Researcher: What is the target, and where does the binder sit?

Modeller: It is a spore coat protein from Desulfosporosinus, possibly just one domain. A nanobody is modelled against a mostly helical site with adjoining loops. All structures here are computed, and each outcome reflects how a predictive model rates the variant's interface, with nothing measured.

Researcher: The target sequence is: MAKQNELTTHEMLELHEILCNETLGIKKIESMISIVKDQELASYIKNNVTARREKLKGFQDLVFDKTLQ

The starting nanobody is: QVQLVESGGGLVQAGGSLRLSCAASGISSKILAMAWYRQDPGKQRALVARINFRGIIKYDDSVKGRFTISRDNAKNTVHLQMNSLKPEDTAVYYCNAILSKYLGEYWGQGTQVTVSS

A model of the two together, with the target as the first chain:
Amino acid sequence: MAKQNELTTHEMLELHEILCNETLGIKKIESMISIVKDQELASYIKNNVTARREKLKGFQDLVFDKTLQ
Amino acid sequence: QVQLVESGGGLVQAGGSLRLSCAASGISSKILAMAWYRQDPGKQRALVARINFRGIIKYDDSVKGRFTISRDNAKNTVHLQMNSLKPEDTAVYYCNAILSKYLGEYWGQGTQVTVSS
């Protein structure tokens, strides 16, 4: 029985895929930063990556906190 | 389309109370969390209170014991009961929701809360 206070298996798998895709996207952009010659652009991209990582961590905590164990 | 509509803001004397409400419409997936944030001029929005789908509640330390967040699941509505208001509570308050599909994050337009001394 799927309750409002729980994730169904389908919801869990969907969220897992979303979080994995974001993780891969962040890693891809990070690997490209070293070839950006414009220092101002490189700093902008780094700050964007940092913000995305913090948001990703918040979503992971929301979805996979210890109440899911 | 997802919309969050805040209400209940206004002007109140210090020590008074306000009740903010946020109604979510156009919901197409599970709401993982609803929250209230505040924004001071020139600053990032700061979390005031959040309630997630499991019923777990978090408050900023400055509002603990004075503010209460609650959720009405039947209406996809969240409330913030603000008691013992102080002038430093003056800010624009924003409703925030996170939905399971695409981890979509949505914001309301904000409601002004002004606490006079």

Numbering runs sequentially along each chain, without an antibody scheme. What about L32F/R54Y/Y102F? Leu32 in CDR1 rests on target Leu15 and Leu62, Arg54 in CDR2 hydrogen-bonds to target Val63's backbone, and Tyr102 in CDR3 grazes target Ile18.

Modeller: That design underperforms in silico, and no reliable pose emerges. Tyrosine may be unable to replace arginine's backbone bond, though any of the changes could be responsible.

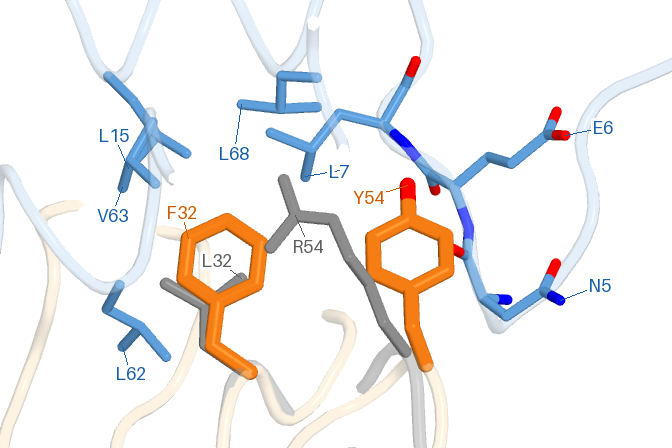
R54Y and L32F overlaid on the starting pose near target Leu15, Leu62 and Val63, with old side chains gray, new ones orange and target residues blue. The close-ups each come from a single predicted structure, whose polar contacts are dashed; the text counts only contacts that most of the models share.

Researcher: And F53Y/S100A/Y102G/E105I? Phe53 in CDR2 lies against target Asn5, Glu6 and Leu7. In CDR3, Ser100 meets target Leu15, and Glu105 forms a salt bridge with target Lys55.

Modeller: Predicted binding is essentially unchanged, so the start remains the current lead. Tyr53 adds a hydrogen bond to target Val63's backbone, Gly102's backbone bonds to target Glu14, and Ile105 meets target Phe59. These may offset the lost salt bridge and Ala100's lighter contact.

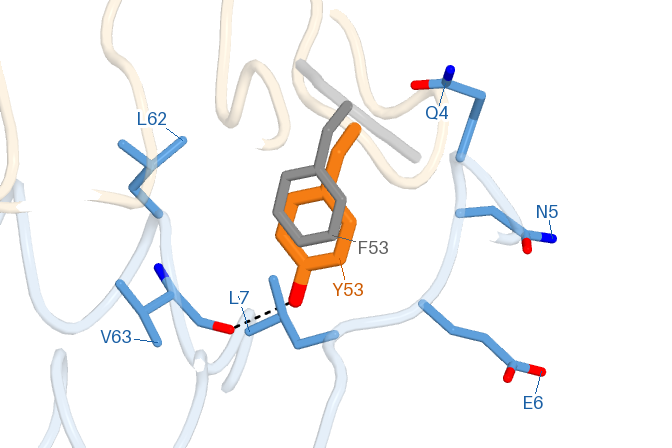
F53Y beside target Asn5, Glu6, Leu7 and Val63.

Researcher: How does R54N/I56E/L103Y fare? Besides Arg54, it changes Ile56 in CDR2, which touches target Thr67, and Leu103 in CDR3, which sits on target Leu15, Ile18 and Phe59.

Modeller: It gives a predicted loss, without a dependable pose. Asparagine has less reach than arginine, and tyrosine brings a hydroxyl to an oily patch. Either could cost binding.

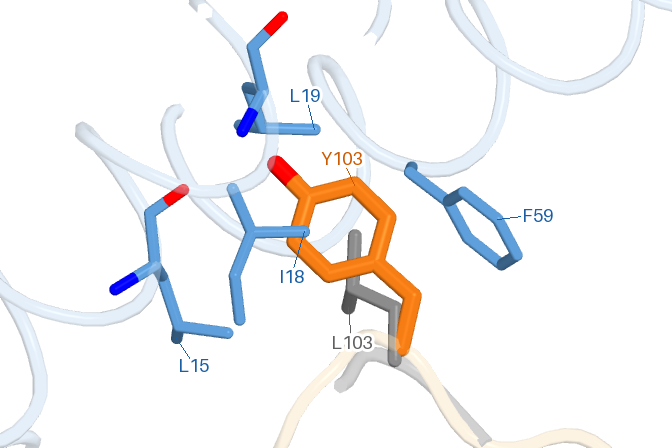
L103Y overlaid on the starting pose near target Leu15, Ile18 and Phe59.

Researcher: What about F53Y/Y102R/L103F, at the target's Asn5 to Leu7 stretch and that oily patch?

Modeller: It outperforms the start in silico and becomes the current lead. Phe103 keeps leucine's partners and also reaches target Leu19 and Val63, while Arg102 leans on target Ile18. Tyr53 again bonds to target Val63, and Arg54 gains a bond to target Asp65's backbone. A larger nonpolar ring plausibly fills the patch better, although its effect isn't isolated.

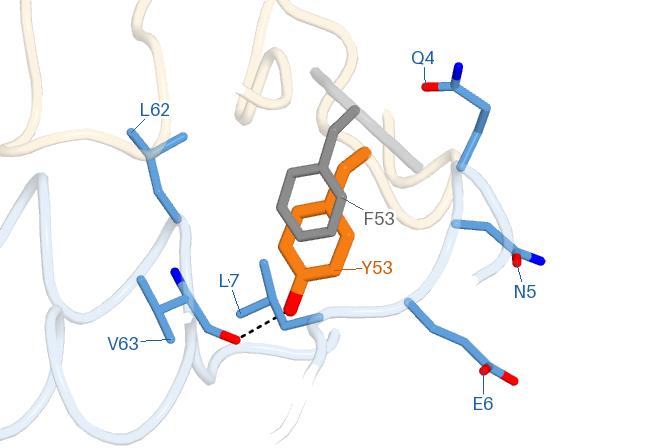
F53Y among target Asn5, Glu6, Leu7 and Val63.

Researcher: Take A33M/N52M/I56F/K58W. Ala33 in CDR1 touches target Leu62. In CDR2, Asn52 skims target Leu62 and Asp65, Ile56 meets target Lys66 and Thr67, and Lys58 meets target Gln69.

Modeller: This is predicted to diminish binding. The nanobody shifts, putting Met33 on target Lys55, Met52 on target Gly58, Phe59 and Leu62, Phe56 on target Asp61 and Leu62, and Trp58 on target Glu54. Tyr53 leaves target Glu6 and Leu7, and Leu32 leaves target Leu15. So much added bulk may displace existing contacts.

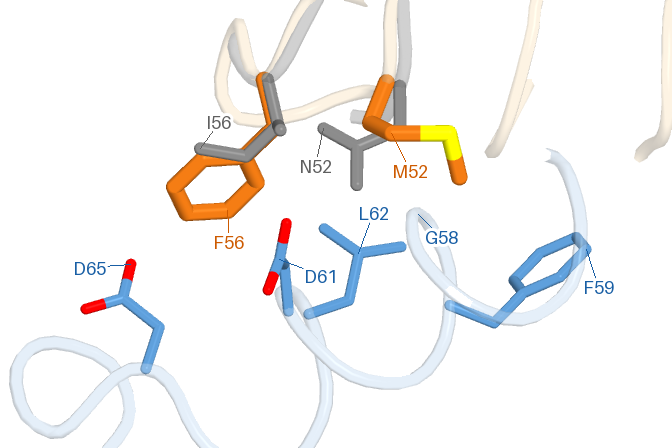
I56F and N52M near target Phe59, Asp61 and Leu62, with the earlier binder overlaid on the new pose.

Researcher: And A33M/K58T, changing only the residues on target Leu62 and Gln69?

Modeller: That is a predicted gain, making it the current lead. The pose moves here too: Met33 covers target Gly58 and Phe59, while Thr58 just brushes target Asp61. Leu32 and Tyr53 settle on target Leu62, and Asn52 bonds to target Asp61's backbone. Tyr53's bond to target Val63 goes, as does the salt bridge from Lys30 in CDR1 to target Glu11. Methionine may suit the room left by the target's glycine when its own neighbours are smaller, but the changes share the credit.

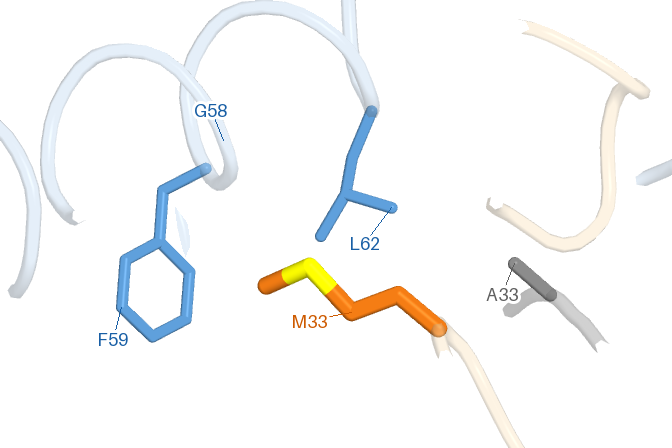
A33M beside target Gly58, Phe59 and Leu62.

Researcher: What does Y53F/I56Y do? Tyr53 now contacts target Asn5, Glu6 and Leu62, and Ile56 contacts target Asp61.

Modeller: By the score it is level, so the current lead stays. Phe53 adds target Gln4 and Leu7, Tyr56 adds target Lys66, and Arg54 bonds to target Leu62's backbone. Asn52 loses its backbone bond, perhaps cancelling the benefit.

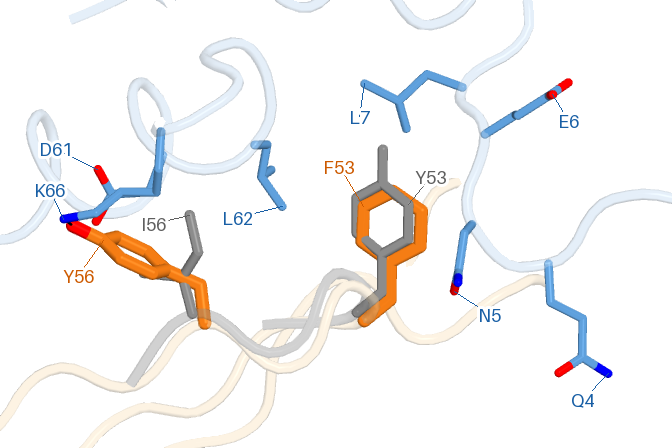
Y53F and I56Y near target Gln4, Leu7, Asp61 and Lys66.

Researcher: And Y53F/K101R? Lys101 in CDR3 has no lasting contact with the target.

Modeller: Again there is no appreciable predicted change, and it isn't kept. Phe53 picks up target Leu7, while Arg101 finds no stable partner. The hydroxyl at 53 seems dispensable in this pose.

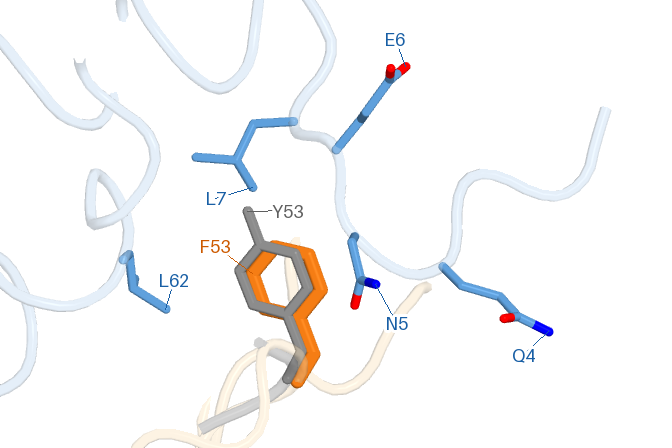
Y53F beside target Asn5, Glu6, Leu7 and Leu62.

Researcher: Consider K30R/M33S/T58E/F103L. Lys30 bonds to target Glu6's backbone, Met33 covers target Gly58 and Phe59, and Thr58 brushes target Asp61. Phe103 spans target Glu11, Glu14, Leu15, Ile18 and Phe59.

Modeller: It is inferior by the score, with a shifted pose. Arg30 adds backbone bonds and a salt bridge to target Glu11. However, Ser33 hardly reaches target Leu62, Glu58 holds nothing steadily, and Leu103 covers only target Leu15, Leu19 and Phe59. Reduced nonpolar packing probably outweighs the polar additions.

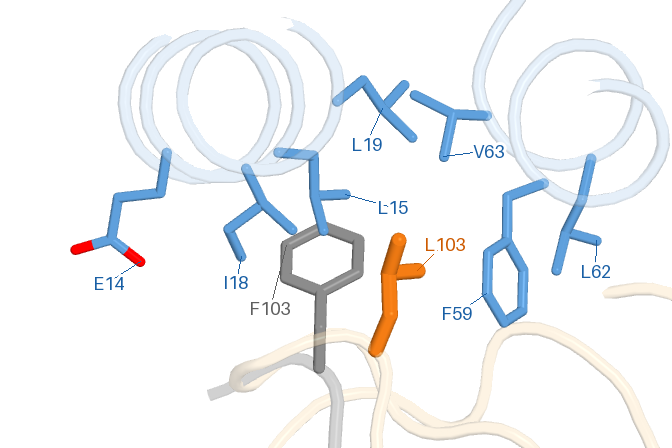
F103L near target Leu15, Ile18, Leu19 and Phe59.

Researcher: What about Y53R/I56P/S100R/R102P? Tyr53 and Ile56 sit at target Leu62 and Asp61, Ser100 hydrogen-bonds to target Glu11, and Arg102 grazes target Glu14.

Modeller: The predicted loss is large, and no convincing pose remains. Prolines could distort both loops, and arginine may be too big at 100, but the causes can't be separated.

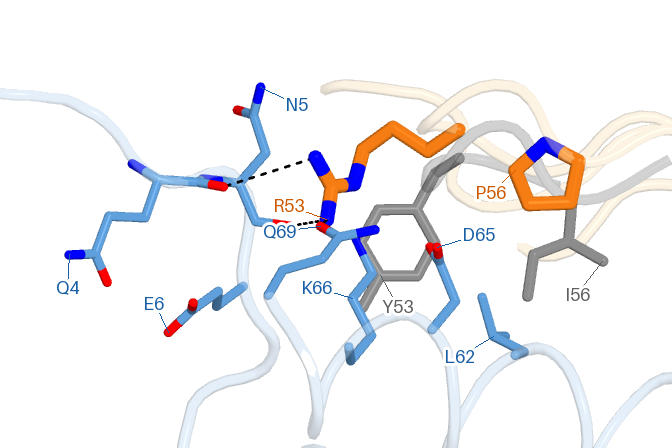
Y53R and I56P near target Asn5, Glu6, Leu62 and Asp65.

Researcher: And Y53F/I56Y/K101R/G104S? The CDR2 pair touches target Asn5, Glu6, Asp61 and Leu62, while Lys101 and Gly104 in CDR3 have no consistent target partner.

Modeller: This is predicted to boost binding and becomes the current lead. Phe53 and Tyr56 extend their contacts as before, Met33 adds target Leu62, Arg54 bonds to that leucine's backbone, and Lys30 regains its salt bridge to target Glu11. Arg101 and Ser104 still make no steady contact. Since the other changes were neutral in pairs, serine may restrain the loop, or the combination may matter. The contacts don't settle it.

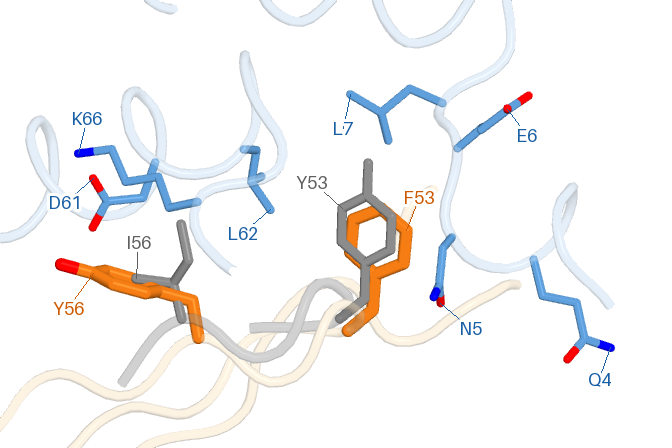
Y53F and I56Y among target Gln4, Leu7, Asp61, Leu62 and Lys66.

Researcher: How about F53L/T58I/S100I/F103Y? Phe53 spans target Gln4 to Leu7 plus Leu62, Thr58 skims target Glu54 and Asp61, Ser100 bonds to target Glu11, and Phe103 occupies the oily patch.

Modeller: It underperforms badly in silico and has no trustworthy pose. Isoleucine cannot make serine's side-chain hydrogen bond, leucine offers less surface at 53, and a hydroxyl may again be unwelcome at 103.

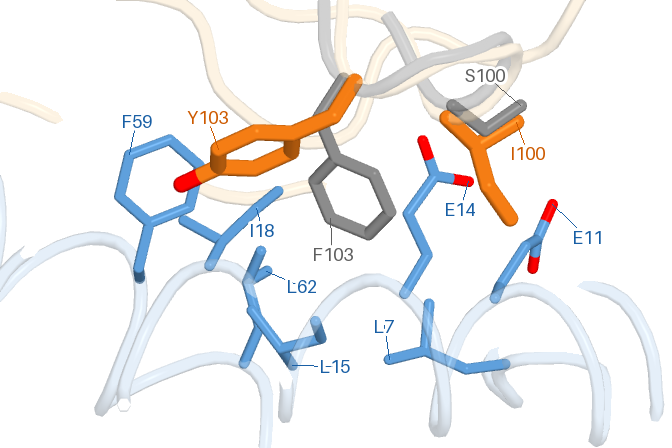
F103Y and S100I overlaid on the current lead's pose near target Glu11, Leu15, Ile18 and Phe59.

Researcher: And R102G/F103L, with Arg102 grazing target Glu14 and Phe103 on that patch?

Modeller: Predicted binding diminishes sharply, leaving the pose uncertain. A smaller side chain and a looser loop could explain it. Gly102 with Leu103 was tolerated in the starting background, so the later pose may depend more on the ring.

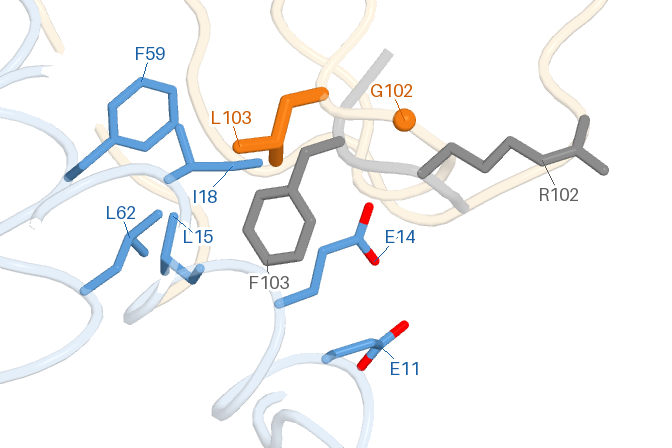
F103L and R102G near target Glu14, Leu15, Ile18 and Phe59.

Researcher: What of R50Y/Y56R/I98V/S100D? Arg50 in CDR2 forms a salt bridge with target Glu54, Tyr56 lies on target Asp61 and Lys66, Ile98 in CDR3 touches target Phe59, and Ser100 bonds to target Glu11.

Modeller: It is far inferior by the score. Tyr50 bonds to target Asp61, Arg56 pairs with target Asp61 and Asp65, and Val98 keeps its contact. But Asp100 puts negative charge beside target Glu11, and the salt bridges from positions 30 and 50 disappear. Repulsion and those losses probably outweigh the new pairings.

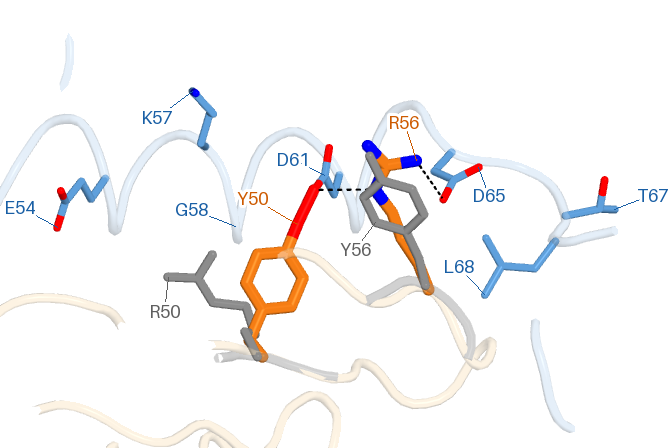
Y56R and R50Y near target Glu54, Gly58, Asp61 and Asp65.

Researcher: And F53E/R54D/I98V/S100Y? Phe53, Ile98 and Ser100 have the same partners, and Arg54 now bonds to the backbone of target Asn5, Leu62 and Phe64.

Modeller: That brings a steep predicted loss, with no settled pose. Aspartate cannot donate arginine's hydrogen bonds, and both new acids would lie near target Glu6 and Asp65, where repulsion is likely.

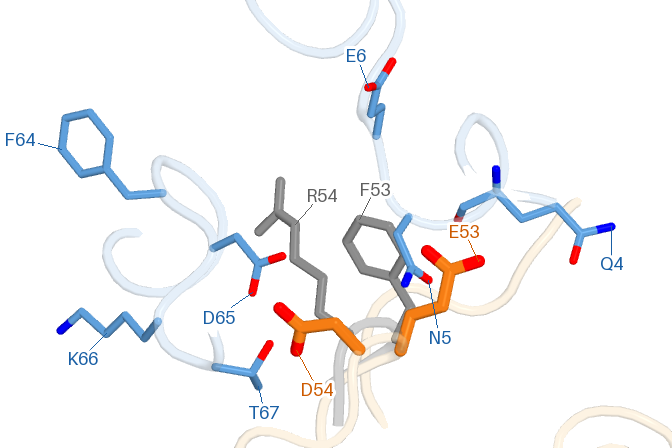
R54D and F53E overlaid on the current lead's pose near target Asn5, Glu6, Phe64 and Asp65.

Researcher: What happens with R50K/R54Y/F103L/E105S? These positions hold target Glu54, the backbone around target Leu62, the oily patch and target Lys55, respectively.

Modeller: It heavily underperforms in silico, and its placement is unresolved. Lysine preserves the charge, and Glu105 was replaced earlier without a net cost, so suspicion falls mainly on R54Y and F103L.

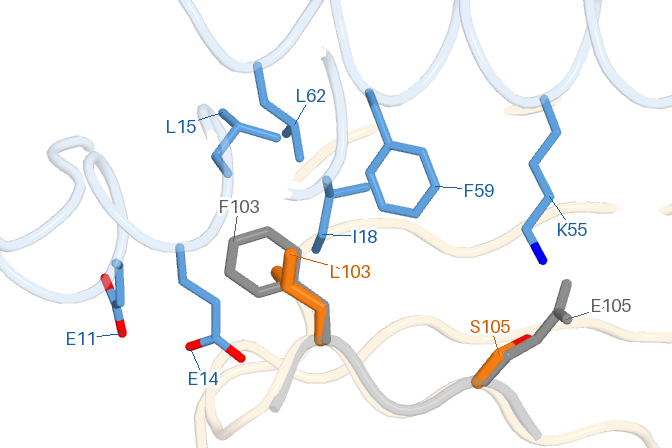
F103L and E105S overlaid on the current lead's pose near target Leu15, Ile18, Lys55 and Phe59.

Researcher: And Y56D/T58N/I98S/F103Y? Tyr56 and Thr58 border target Asp61, while Ile98 and Phe103 both touch target Phe59.

Modeller: This is predicted to diminish binding greatly, again without a credible pose. Asp56 could repel target Asp61, and the CDR3 changes bring polar groups to a hydrophobic surface.

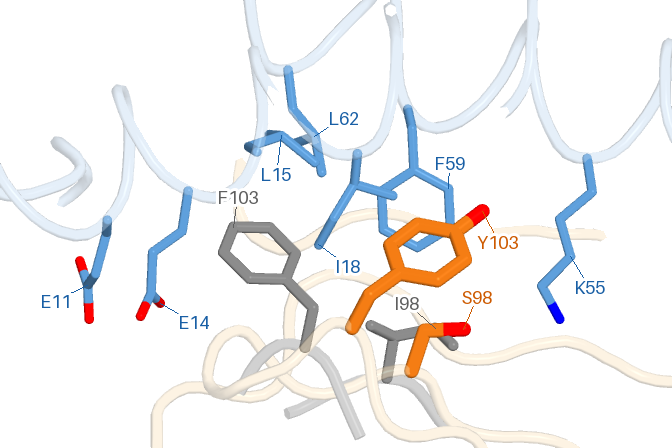
F103Y and I98S near target Leu15, Ile18 and Phe59.

Researcher: What about F53M/R54N, changing the ring against target Gln4 to Leu7 and its backbone-bonding neighbour?

Modeller: There is a large predicted loss. Met53 keeps target Asn5, Glu6 and Leu7 but drops Gln4 and Leu62. Asn54 bonds to target Asp61 and touches Leu62, giving up arginine's backbone bonds. The original pair likely braces both ends of the target chain in a way these replacements cannot.

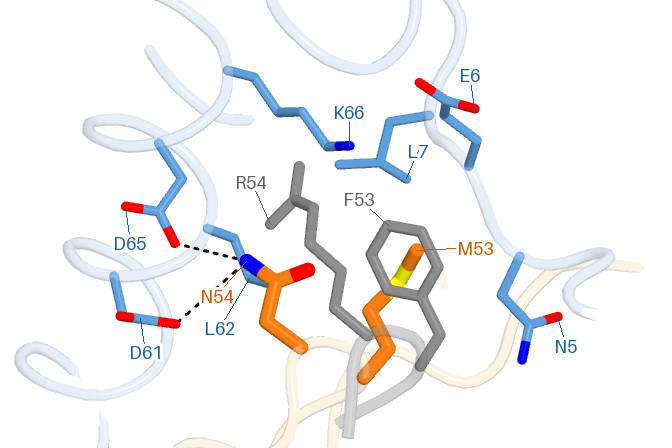
R54N and F53M near target Asn5, Leu7, Asp61 and Leu62.

Researcher: Which design is best overall?

Modeller: The current lead, which carries A33M/I56Y/K58T/K101R/Y102R/L103F/G104S, with position 53 back at phenylalanine. It far outperforms the start in silico, though its predicted interface is only moderately confident.

Its sequence is: QVQLVESGGGLVQAGGSLRLSCAASGISSKILMMAWYRQDPGKQRALVARINFRGYITYDDSVKGRFTISRDNAKNTVHLQMNSLKPEDTAVYYCNAILSRRFSEYWGQGTQVTVSS

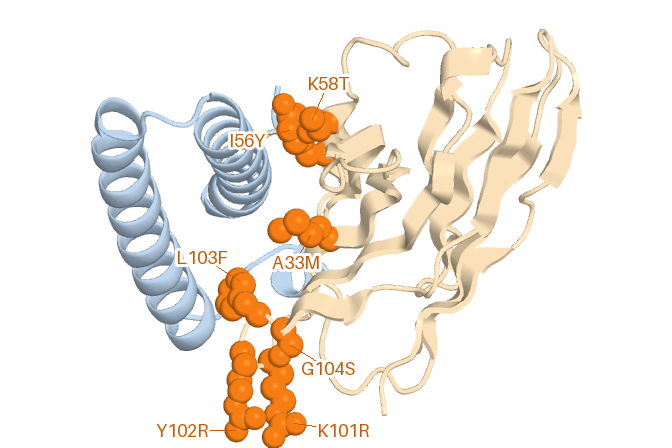
The final complex, with the target pale blue, the binder pale orange and side chains that differ from the start as orange spheres.

Researcher: So what does this target want from a binder?

Modeller: The predictions favor nonpolar packing surrounded by well-placed polar contacts. Phe103 covers target Leu15, Ile18 and Phe59, with Leu32, Met33 and Ile98 around target Phe59 and Leu62. Position 53 suits an aromatic ring against target Gln4 to Leu7, and Arg54 supplies long-reaching hydrogen bonds to the target backbone. Tyr56 fits along target Asp61 and Lys66, and a small residue such as Ser100 fits beside target Glu11. Lys30, Arg50 and Glu105 complement target Glu11, Glu54 and Lys55.

They disfavor replacing Arg54, losing the ring at 53, putting leucine or tyrosine in place of Phe103, and adding bulk at 100. Acids near the target's acidic residues, loop prolines and several simultaneous enlargements in CDR2 also look best avoided. Because the changes came in groups, each of these preferences remains an inference.